The starting design is an antibody Fv directed at a DUF2007 domain-containing protein from unclassified Porticoccaceae.

Target sequence: MIEVYRGSDYFEAQLLKGLMEQDGLQVFLHGAALQGGLGEVPALGHLSIAVNDADGDLAGEIIRAYERGDFSLGDD

Starting design: VH: QVQLQQWGAGLLKPSETLSLTCAVYGGSHRGFLVSWIRQPPGKGLEWIGEIVYGGSTNYNPSLKSRVTMSVDTSKNQFSLKVSSVTAADTAVYFCARLQLLGGVEMVWGKGTTVTVSS VL: QSVLTQPPSASGTPGQRVSISCSGSSSNIGVSAVWWYQQLPGTAPKLLIFNDNKRPSGVPDRFSGSKSGTSASLAISGLRSEDEADYYCAAWDNSLEKYVFGTGTKVTVL

In silico complex, binder last:
Amino acid sequence: MIEVYRGSDYFEAQLLKGLMEQDGLQVFLHGAALQGGLGEVPALGHLSIAVNDADGDLAGEIIRAYERGDFSLGDD
Amino acid sequence: QVQLQQWGAGLLKPSETLSLTCAVYGGSHRGFLVSWIRQPPGKGLEWIGEIVYGGSTNYNPSLKSRVTMSVDTSKNQFSLKVSSVTAADTAVYFCARLQLLGGVEMVWGKGTTVTVSS
Amino acid sequence: QSVLTQPPSASGTPGQRVSISCSGSSSNIGVSAVWWYQQLPGTAPKLLIFNDNKRPSGVPDRFSGSKSGTSASLAISGLRSEDEADYYCAAWDNSLEKYVFGTGTKVTVL
């Protein structure tokens, strides 16, 4: 498992997870259930996305493509 | 200039299945999600769940056993079904499209009033 | 037993500043981004603030959000009669595994 995304925005995490799954990746979203109580709260973003090690590069490309706006409906 | 139109049966009997559709017009990016939110008469907002354009869903755990969301990407139509309705499901049901790229844009449908009779 | 608690009402005269609190917990506001929605009478809600303090395009800068610890606040400066509406905070709750709206605050312009 390799972490490819970490943040605090639930909708962003779900959007990225959905885009990766649409491309056939197995995606694991962690931190949706808080482990607050006796444990420490993470310092930066509690939501993480992990994929299989072999999919790390493709998942990274999907995130960068989303950030660039490459998922256009009208131009592809 | 994204626009949403909602439709579906607004009057149901107990035990029936609520079925609503939300059509998304316009927009240039398939990286969006549709959330469904309901508002009982005179009350606040309740999140039902969302579906990402690619079909991935997340539902409110208290409704999850009765809720199904789907998308027909050829028509950009998003569907909500709620089975086994009761009077407690009487509400205005909203769909909302959320896109995060290049600045956040959220557009809401006008709502569909659903009444579950006795 | 509300997860995100807001005052039921707030009021001001035109030109004043009104603040609306949203009290949560370590399972929601303490670790999750806060969103704010405006609902004018008889209409659908609209997004007002996302990610604690950011405005989408078209929302005037007299609306501002802030967050401290497990609480958030929406401020409306230069209050106008068109600001008379219901306002809701919202955040993801990690313990409940759901997106939660606050109890809502009706703002009245006097």

All structures and binding effects here are predicted, not measured. Binder residues are marked HC (heavy chain) or LC (light chain), unmarked residues are the target's, and numbering runs sequentially along each chain.

Both chains gather around the target's helical Tyr10 and Phe11. HC Glu50 and HC Asn58 hydrogen-bond to Tyr10, while leucines and aromatic side chains surround Phe11. Heavy-chain loops extend toward Leu15, Tyr66 and Phe71, and light-chain loops toward Ser8 and His46. This design is the first template, the running best against which each candidate is compared.

## Candidate 1: LC 92

With isoleucine in place of LC Trp92, in CDR-L3, the design is predicted to bind more weakly, and the template stays. The tryptophan rests against Tyr10, and a smaller, branched side chain probably cannot replace its broad ring. The mutant has no reliable modelled pose to confirm this.

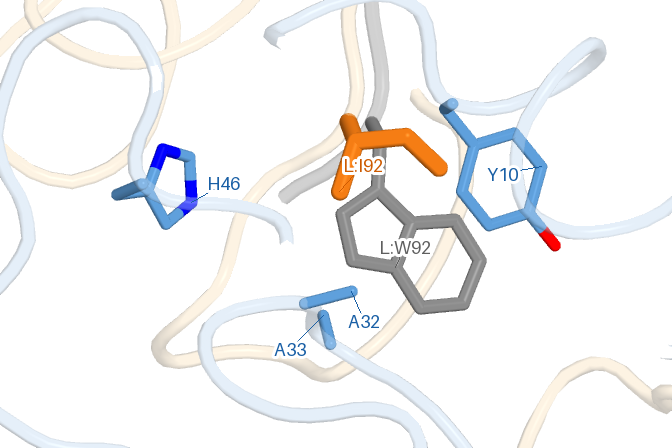
Isoleucine (orange) in place of LC Trp92 (gray), with target Tyr10, Ala32, Ala33 and His46 in blue. Only one of the repeated predictions is pictured each time, with dashes for its possible hydrogen bonds; the text goes by what most predictions agree on, which may be fewer bonds.

## Candidate 2: HC 53

Threonine in place of HC Tyr53, in CDR-H2, leaves predicted affinity about the same and is not kept. The tyrosine has no lasting contact, whereas threonine hydrogen-bonds to Gln22, and HC Arg30 gains a salt bridge to Asp23. Such polar pairings may only repay the cost of shedding water.

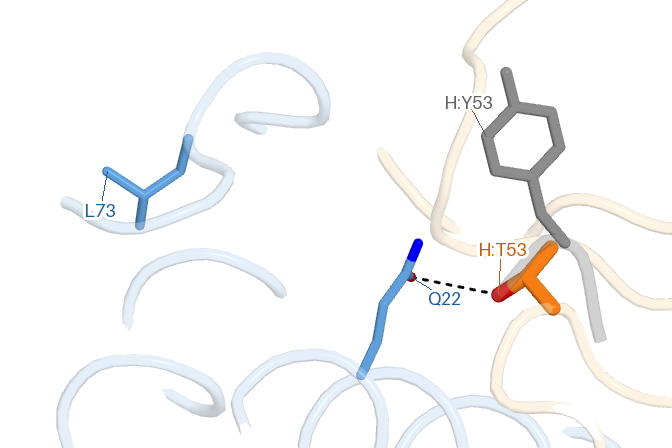
Threonine in place of HC Tyr53, with target Gln22 and Leu73.

## Candidate 3: HC 31 and LC 94

Lysine in place of HC Gly31 and histidine in place of LC Asn94 come out level in the prediction, so neither is retained. In CDR-H1, lysine turns a glancing touch on Phe71 into packing. In CDR-L3, histidine leans on target Gly31 but gives up hydrogen bonds to that residue's backbone and to His46. The effects may cancel.

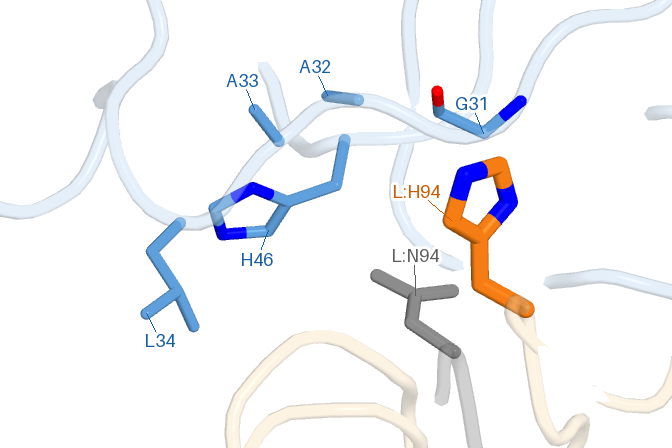
Histidine in place of LC Asn94, with target Gly31 through Leu34 and His46.

## Candidate 4: HC 58 and LC 31

Lysine in place of HC Asn58, together with histidine in place of LC Val31, is predicted to diminish binding and is set aside. In the template, the CDR-H2 asparagine bonds to Tyr10 and the CDR-L1 valine lies against Val41 and His46. Either larger replacement could disturb the fit, but no dependable pose is available to tell.

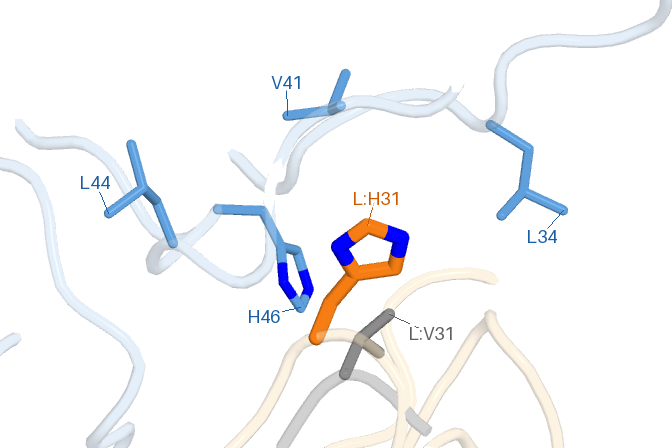
Histidine in place of LC Val31, with target Leu34, Val41, Leu44 and His46.

## Candidate 5: LC 95

Methionine in place of LC Ser95, in CDR-L3, makes little predicted difference, and the template stands. Serine has no steady partner and methionine only grazes Leu34, probably burying too little surface to matter.

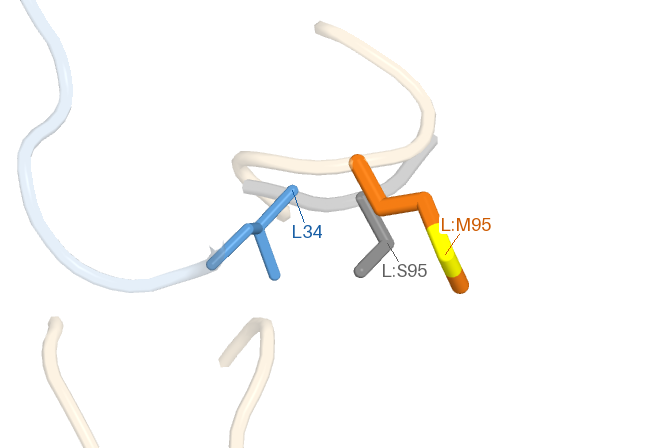
Methionine in place of LC Ser95, with target Leu34.

## Candidate 6: LC 33

With aspartate in place of LC Ala33, in CDR-L1, the design is predicted to bind far more tightly and becomes the template. Alanine holds Ser8 only backbone to backbone. Aspartate keeps that link, packs against Ser8 and adds a side-chain hydrogen bond, a role that suits a short carboxylate.

This anchor may help seat the whole Fv, since HC Arg30, HC Ser56 and HC Asn58 now pack against Ser72, Gly18 and Gln14, respectively.

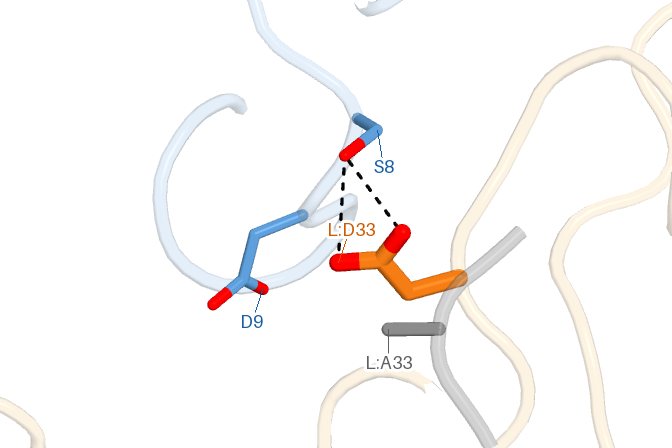
Aspartate in place of LC Ala33, with target Ser8 and Asp9.

## Candidate 7: HC 58 and HC 101

Serine in place of HC Asn58 and phenylalanine in place of HC Leu101 leave predicted binding essentially unchanged and are not adopted. Serine loses the hydrogen bond to Tyr10 and only brushes Gln14. In CDR-H3, phenylalanine exchanges Tyr66 for Arg68, Gly69 and Phe71. Contact seems to be redistributed without net benefit.

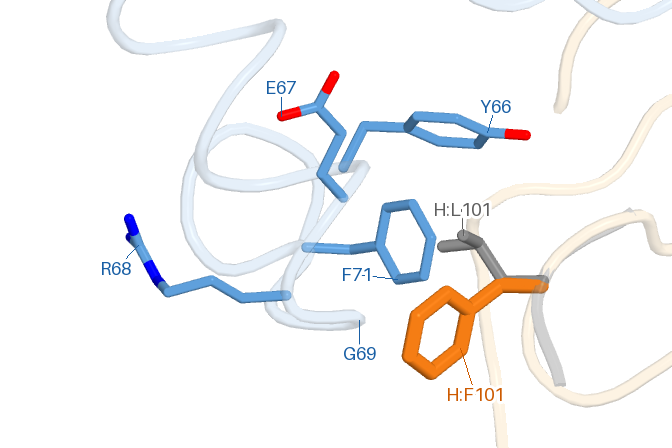
Phenylalanine in place of HC Leu101, with target Tyr66 through Gly69 and Phe71.

## Candidate 8: HC 58 and LC 32

Serine in place of HC Asn58, now with arginine in place of LC Ser32, brings a large predicted loss, so the template holds. HC Ser58 keeps the Tyr10 bond but not the Gln14 packing. In CDR-L1, where serine skims Ser8 and Leu47, arginine presses on Leu47 and bonds to the backbone of target Gly31.

Meanwhile, LC Asp33 loses its backbone bond to Ser8, and LC Asn51 its bond to Asp9. The long arginine may pry this region loose, though it is not tested alone.

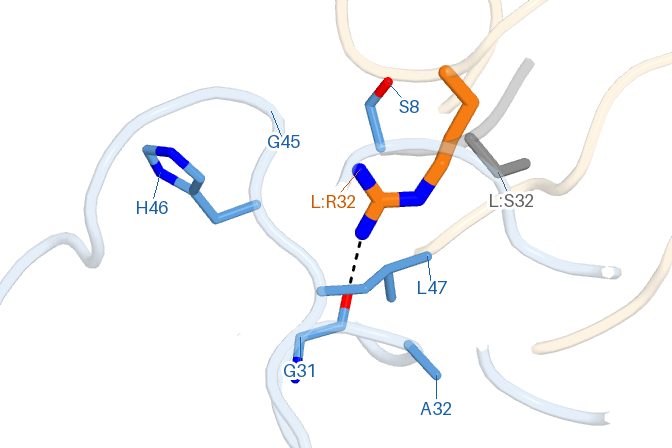
Arginine in place of LC Ser32, with target Ser8, Gly31 and Leu47.

## Candidate 9: HC 32 and LC 33

Tyrosine in place of HC Phe32 and glycine in place of LC Asp33 come out behind in the prediction and are dropped. Either CDR-H1 ring scarcely reaches Leu15. Glycine retains only the backbone bond to Ser8, making the missing aspartate side chain the likelier, though unproven, cause.

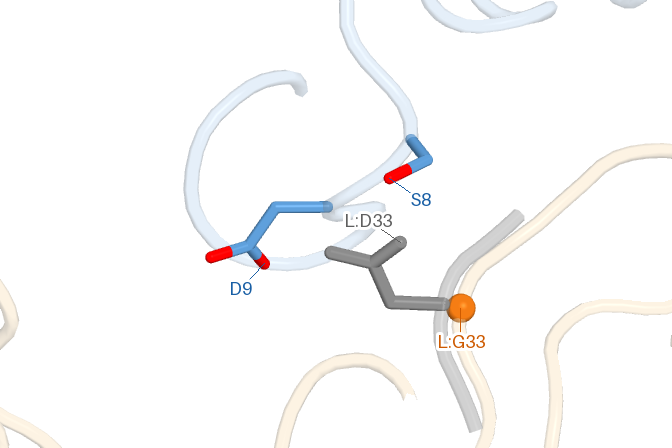
Glycine in place of LC Asp33, with target Ser8 and Asp9.

## Candidate 10: HC 52

With asparagine in place of HC Val52, in CDR-H2, predicted affinity decreases, and valine stays. Valine covers Leu15 and Gly18 on the helix. Asparagine keeps Gly18 and bonds to Glu21, but leaves Leu15 as the pose shifts. This nonpolar patch appears to suit a hydrocarbon better than an amide.

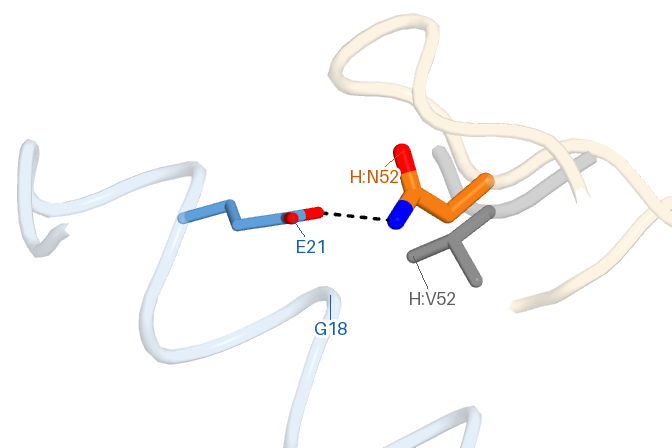
Asparagine in place of HC Val52, with target Gly18 and Glu21 and the old binder overlaid on the new pose.

## Candidate 11: LC 26

Glycine in place of LC Ser26, in CDR-L1, is neutral in the prediction and is not carried forward. It removes only a faint touch on target Ala33, which apparently contributes little.

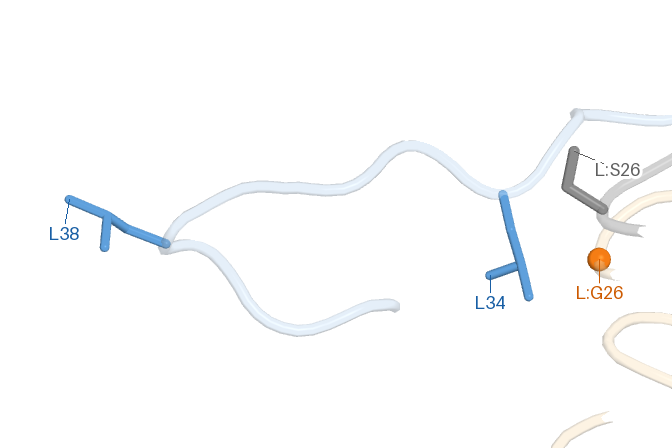
Glycine in place of LC Ser26, with target Leu34 and Leu38.

## Candidate 12: LC 33

Threonine in place of LC Asp33 is predicted to diminish binding, so aspartate remains. Threonine keeps the backbone link and packs against Ser8 and Asp9, but the side-chain bond to Ser8 disappears, as does the bond from LC Asn51 to Asp9. Packing seems a poor substitute for these hydrogen bonds.

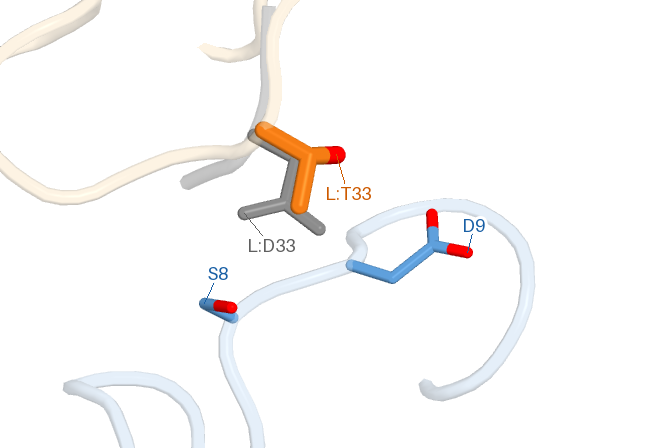
Threonine in place of LC Asp33, with target Ser8 and Asp9.

## Candidate 13: HC 101

Lysine in place of HC Leu101 is predicted to boost binding, giving a new template. Leucine contacts only Tyr66, while lysine lies along Tyr66, Glu67 and Phe71 and forms a salt bridge with Glu67. Its hydrocarbon stem plausibly preserves packing while its tip supplies a charge that leucine and phenylalanine lack.

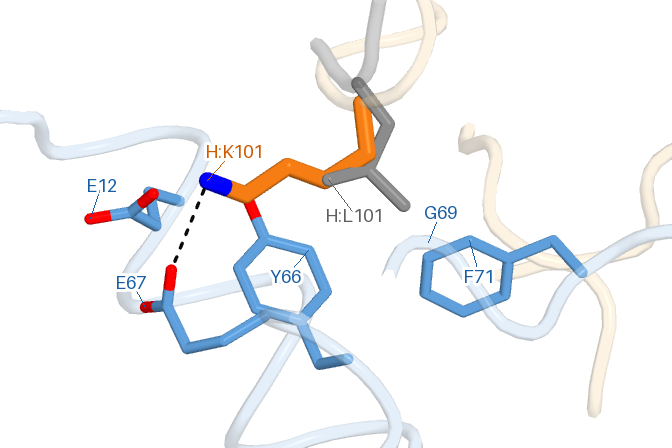
Lysine in place of HC Leu101, with target Tyr66, Glu67 and Phe71.

## Candidate 14: HC 31

Alanine in place of HC Gly31 ties with the template in the prediction and is not kept. Glycine brushes Leu15 and Phe71, whereas alanine settles against Leu19. A methyl group may simply add too little.

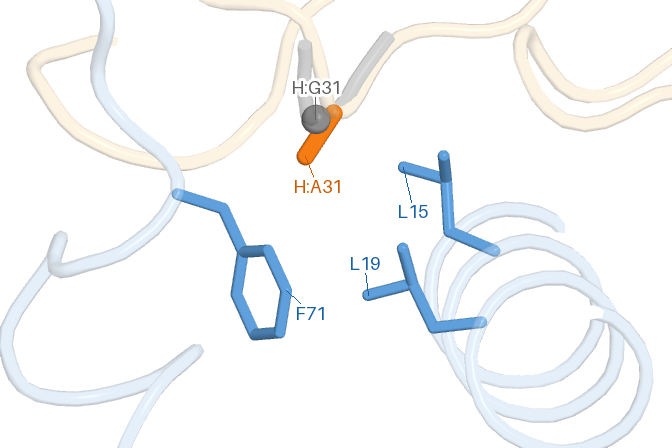
Alanine in place of HC Gly31, with target Leu15, Leu19 and Phe71.

## Candidate 15: HC 30

With isoleucine in place of HC Arg30, in CDR-H1, predicted affinity holds steady and the template is unchanged. A backbone bond to Phe71 and a salt bridge to Asp75 give way to nonpolar packing on Phe71, apparently an even trade.

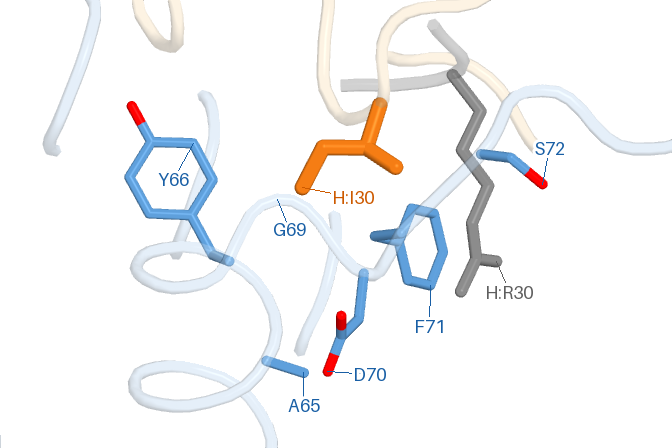
Isoleucine in place of HC Arg30, with target Tyr66, Phe71 and Ser72 and the old binder overlaid on the new pose.

## Candidate 16: HC 31 and HC 102

Alanine in place of HC Gly31 and proline in place of HC Gly102 produce no clear predicted change, and the template stays. Alanine meets Leu19 and Phe71, while the CDR-H3 proline just reaches Gly69, where glycine had no stable contact. Any benefit may be offset elsewhere, as LC Val31 loses a backbone bond to His46 and LC Asp33 nears the like-charged Asp9.

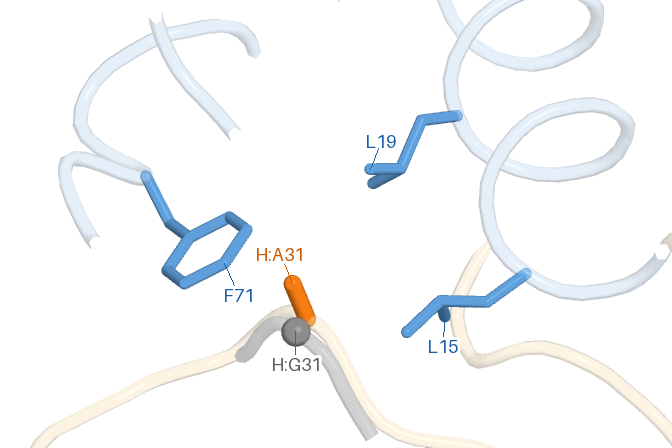
Alanine in place of HC Gly31, shown with target Leu15, Leu19 and Phe71.

## Candidate 17: HC 102 and LC 32

Proline in place of HC Gly102 and leucine in place of LC Ser32 come out ahead in the prediction, and both enter the template. Leucine packs against Ser8 and Leu47, which serine only skims. Proline makes no steady contact, though nearby HC Leu100 gains Tyr66. Bonds from LC Val31 to His46 and from LC Asn94 to target Gly31 are lost.

Leucine may fill a nonpolar gap and proline may stiffen CDR-H3, but neither is tested alone, so the credit belongs to the pair.

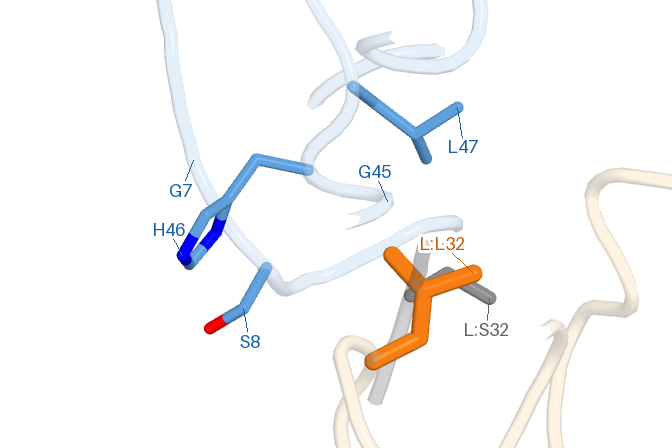
Leucine in place of LC Ser32, with target Ser8, Gly45, His46 and Leu47.

## The final design

Candidate 17 is the best overall and is predicted to bind far more tightly than the start. It carries LC Leu32, LC Asp33, HC Lys101 and HC Pro102, and its interface is modelled with confidence.

Final sequence: VH: QVQLQQWGAGLLKPSETLSLTCAVYGGSHRGFLVSWIRQPPGKGLEWIGEIVYGGSTNYNPSLKSRVTMSVDTSKNQFSLKVSSVTAADTAVYFCARLQLKPGVEMVWGKGTTVTVSS VL: QSVLTQPPSASGTPGQRVSISCSGSSSNIGVLDVWWYQQLPGTAPKLLIFNDNKRPSGVPDRFSGSKSGTSASLAISGLRSEDEADYYCAAWDNSLEKYVFGTGTKVTVL

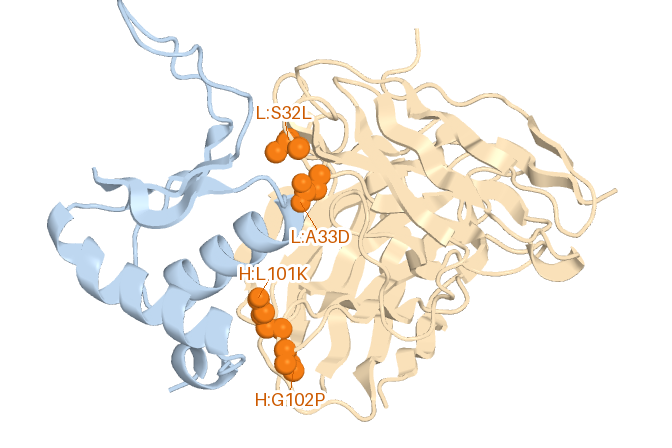
The final complex, with the target pale blue, the binder pale orange and the side chains that differ from the start as orange spheres.

The predictions favor a largely nonpolar cradle for the target helix. HC Leu33, HC Leu98, HC Leu100, LC Trp35 and LC Tyr99 enclose Phe11, and HC Val52 covers Leu15 and Gly18. Tyr10 takes a broad ring from LC Trp92 and hydrogen bonds from HC Glu50 and HC Asn58.

Around this core, the strongest predicted preference is for aspartate at LC 33, bonding to Ser8 despite the nearby Asp9. Leucine at LC 32 is favored in combination with proline at HC 102. Lysine is favored at HC 101, although the final model retains its Tyr66 packing without the Glu67 salt bridge.

The predictions argue against shrinking LC Trp92, making HC Val52 polar or giving up the LC Asp33 side chain, and more tentatively against arginine at LC 32. Added contacts at HC 31, HC 53 and LC 95 bring little predicted benefit.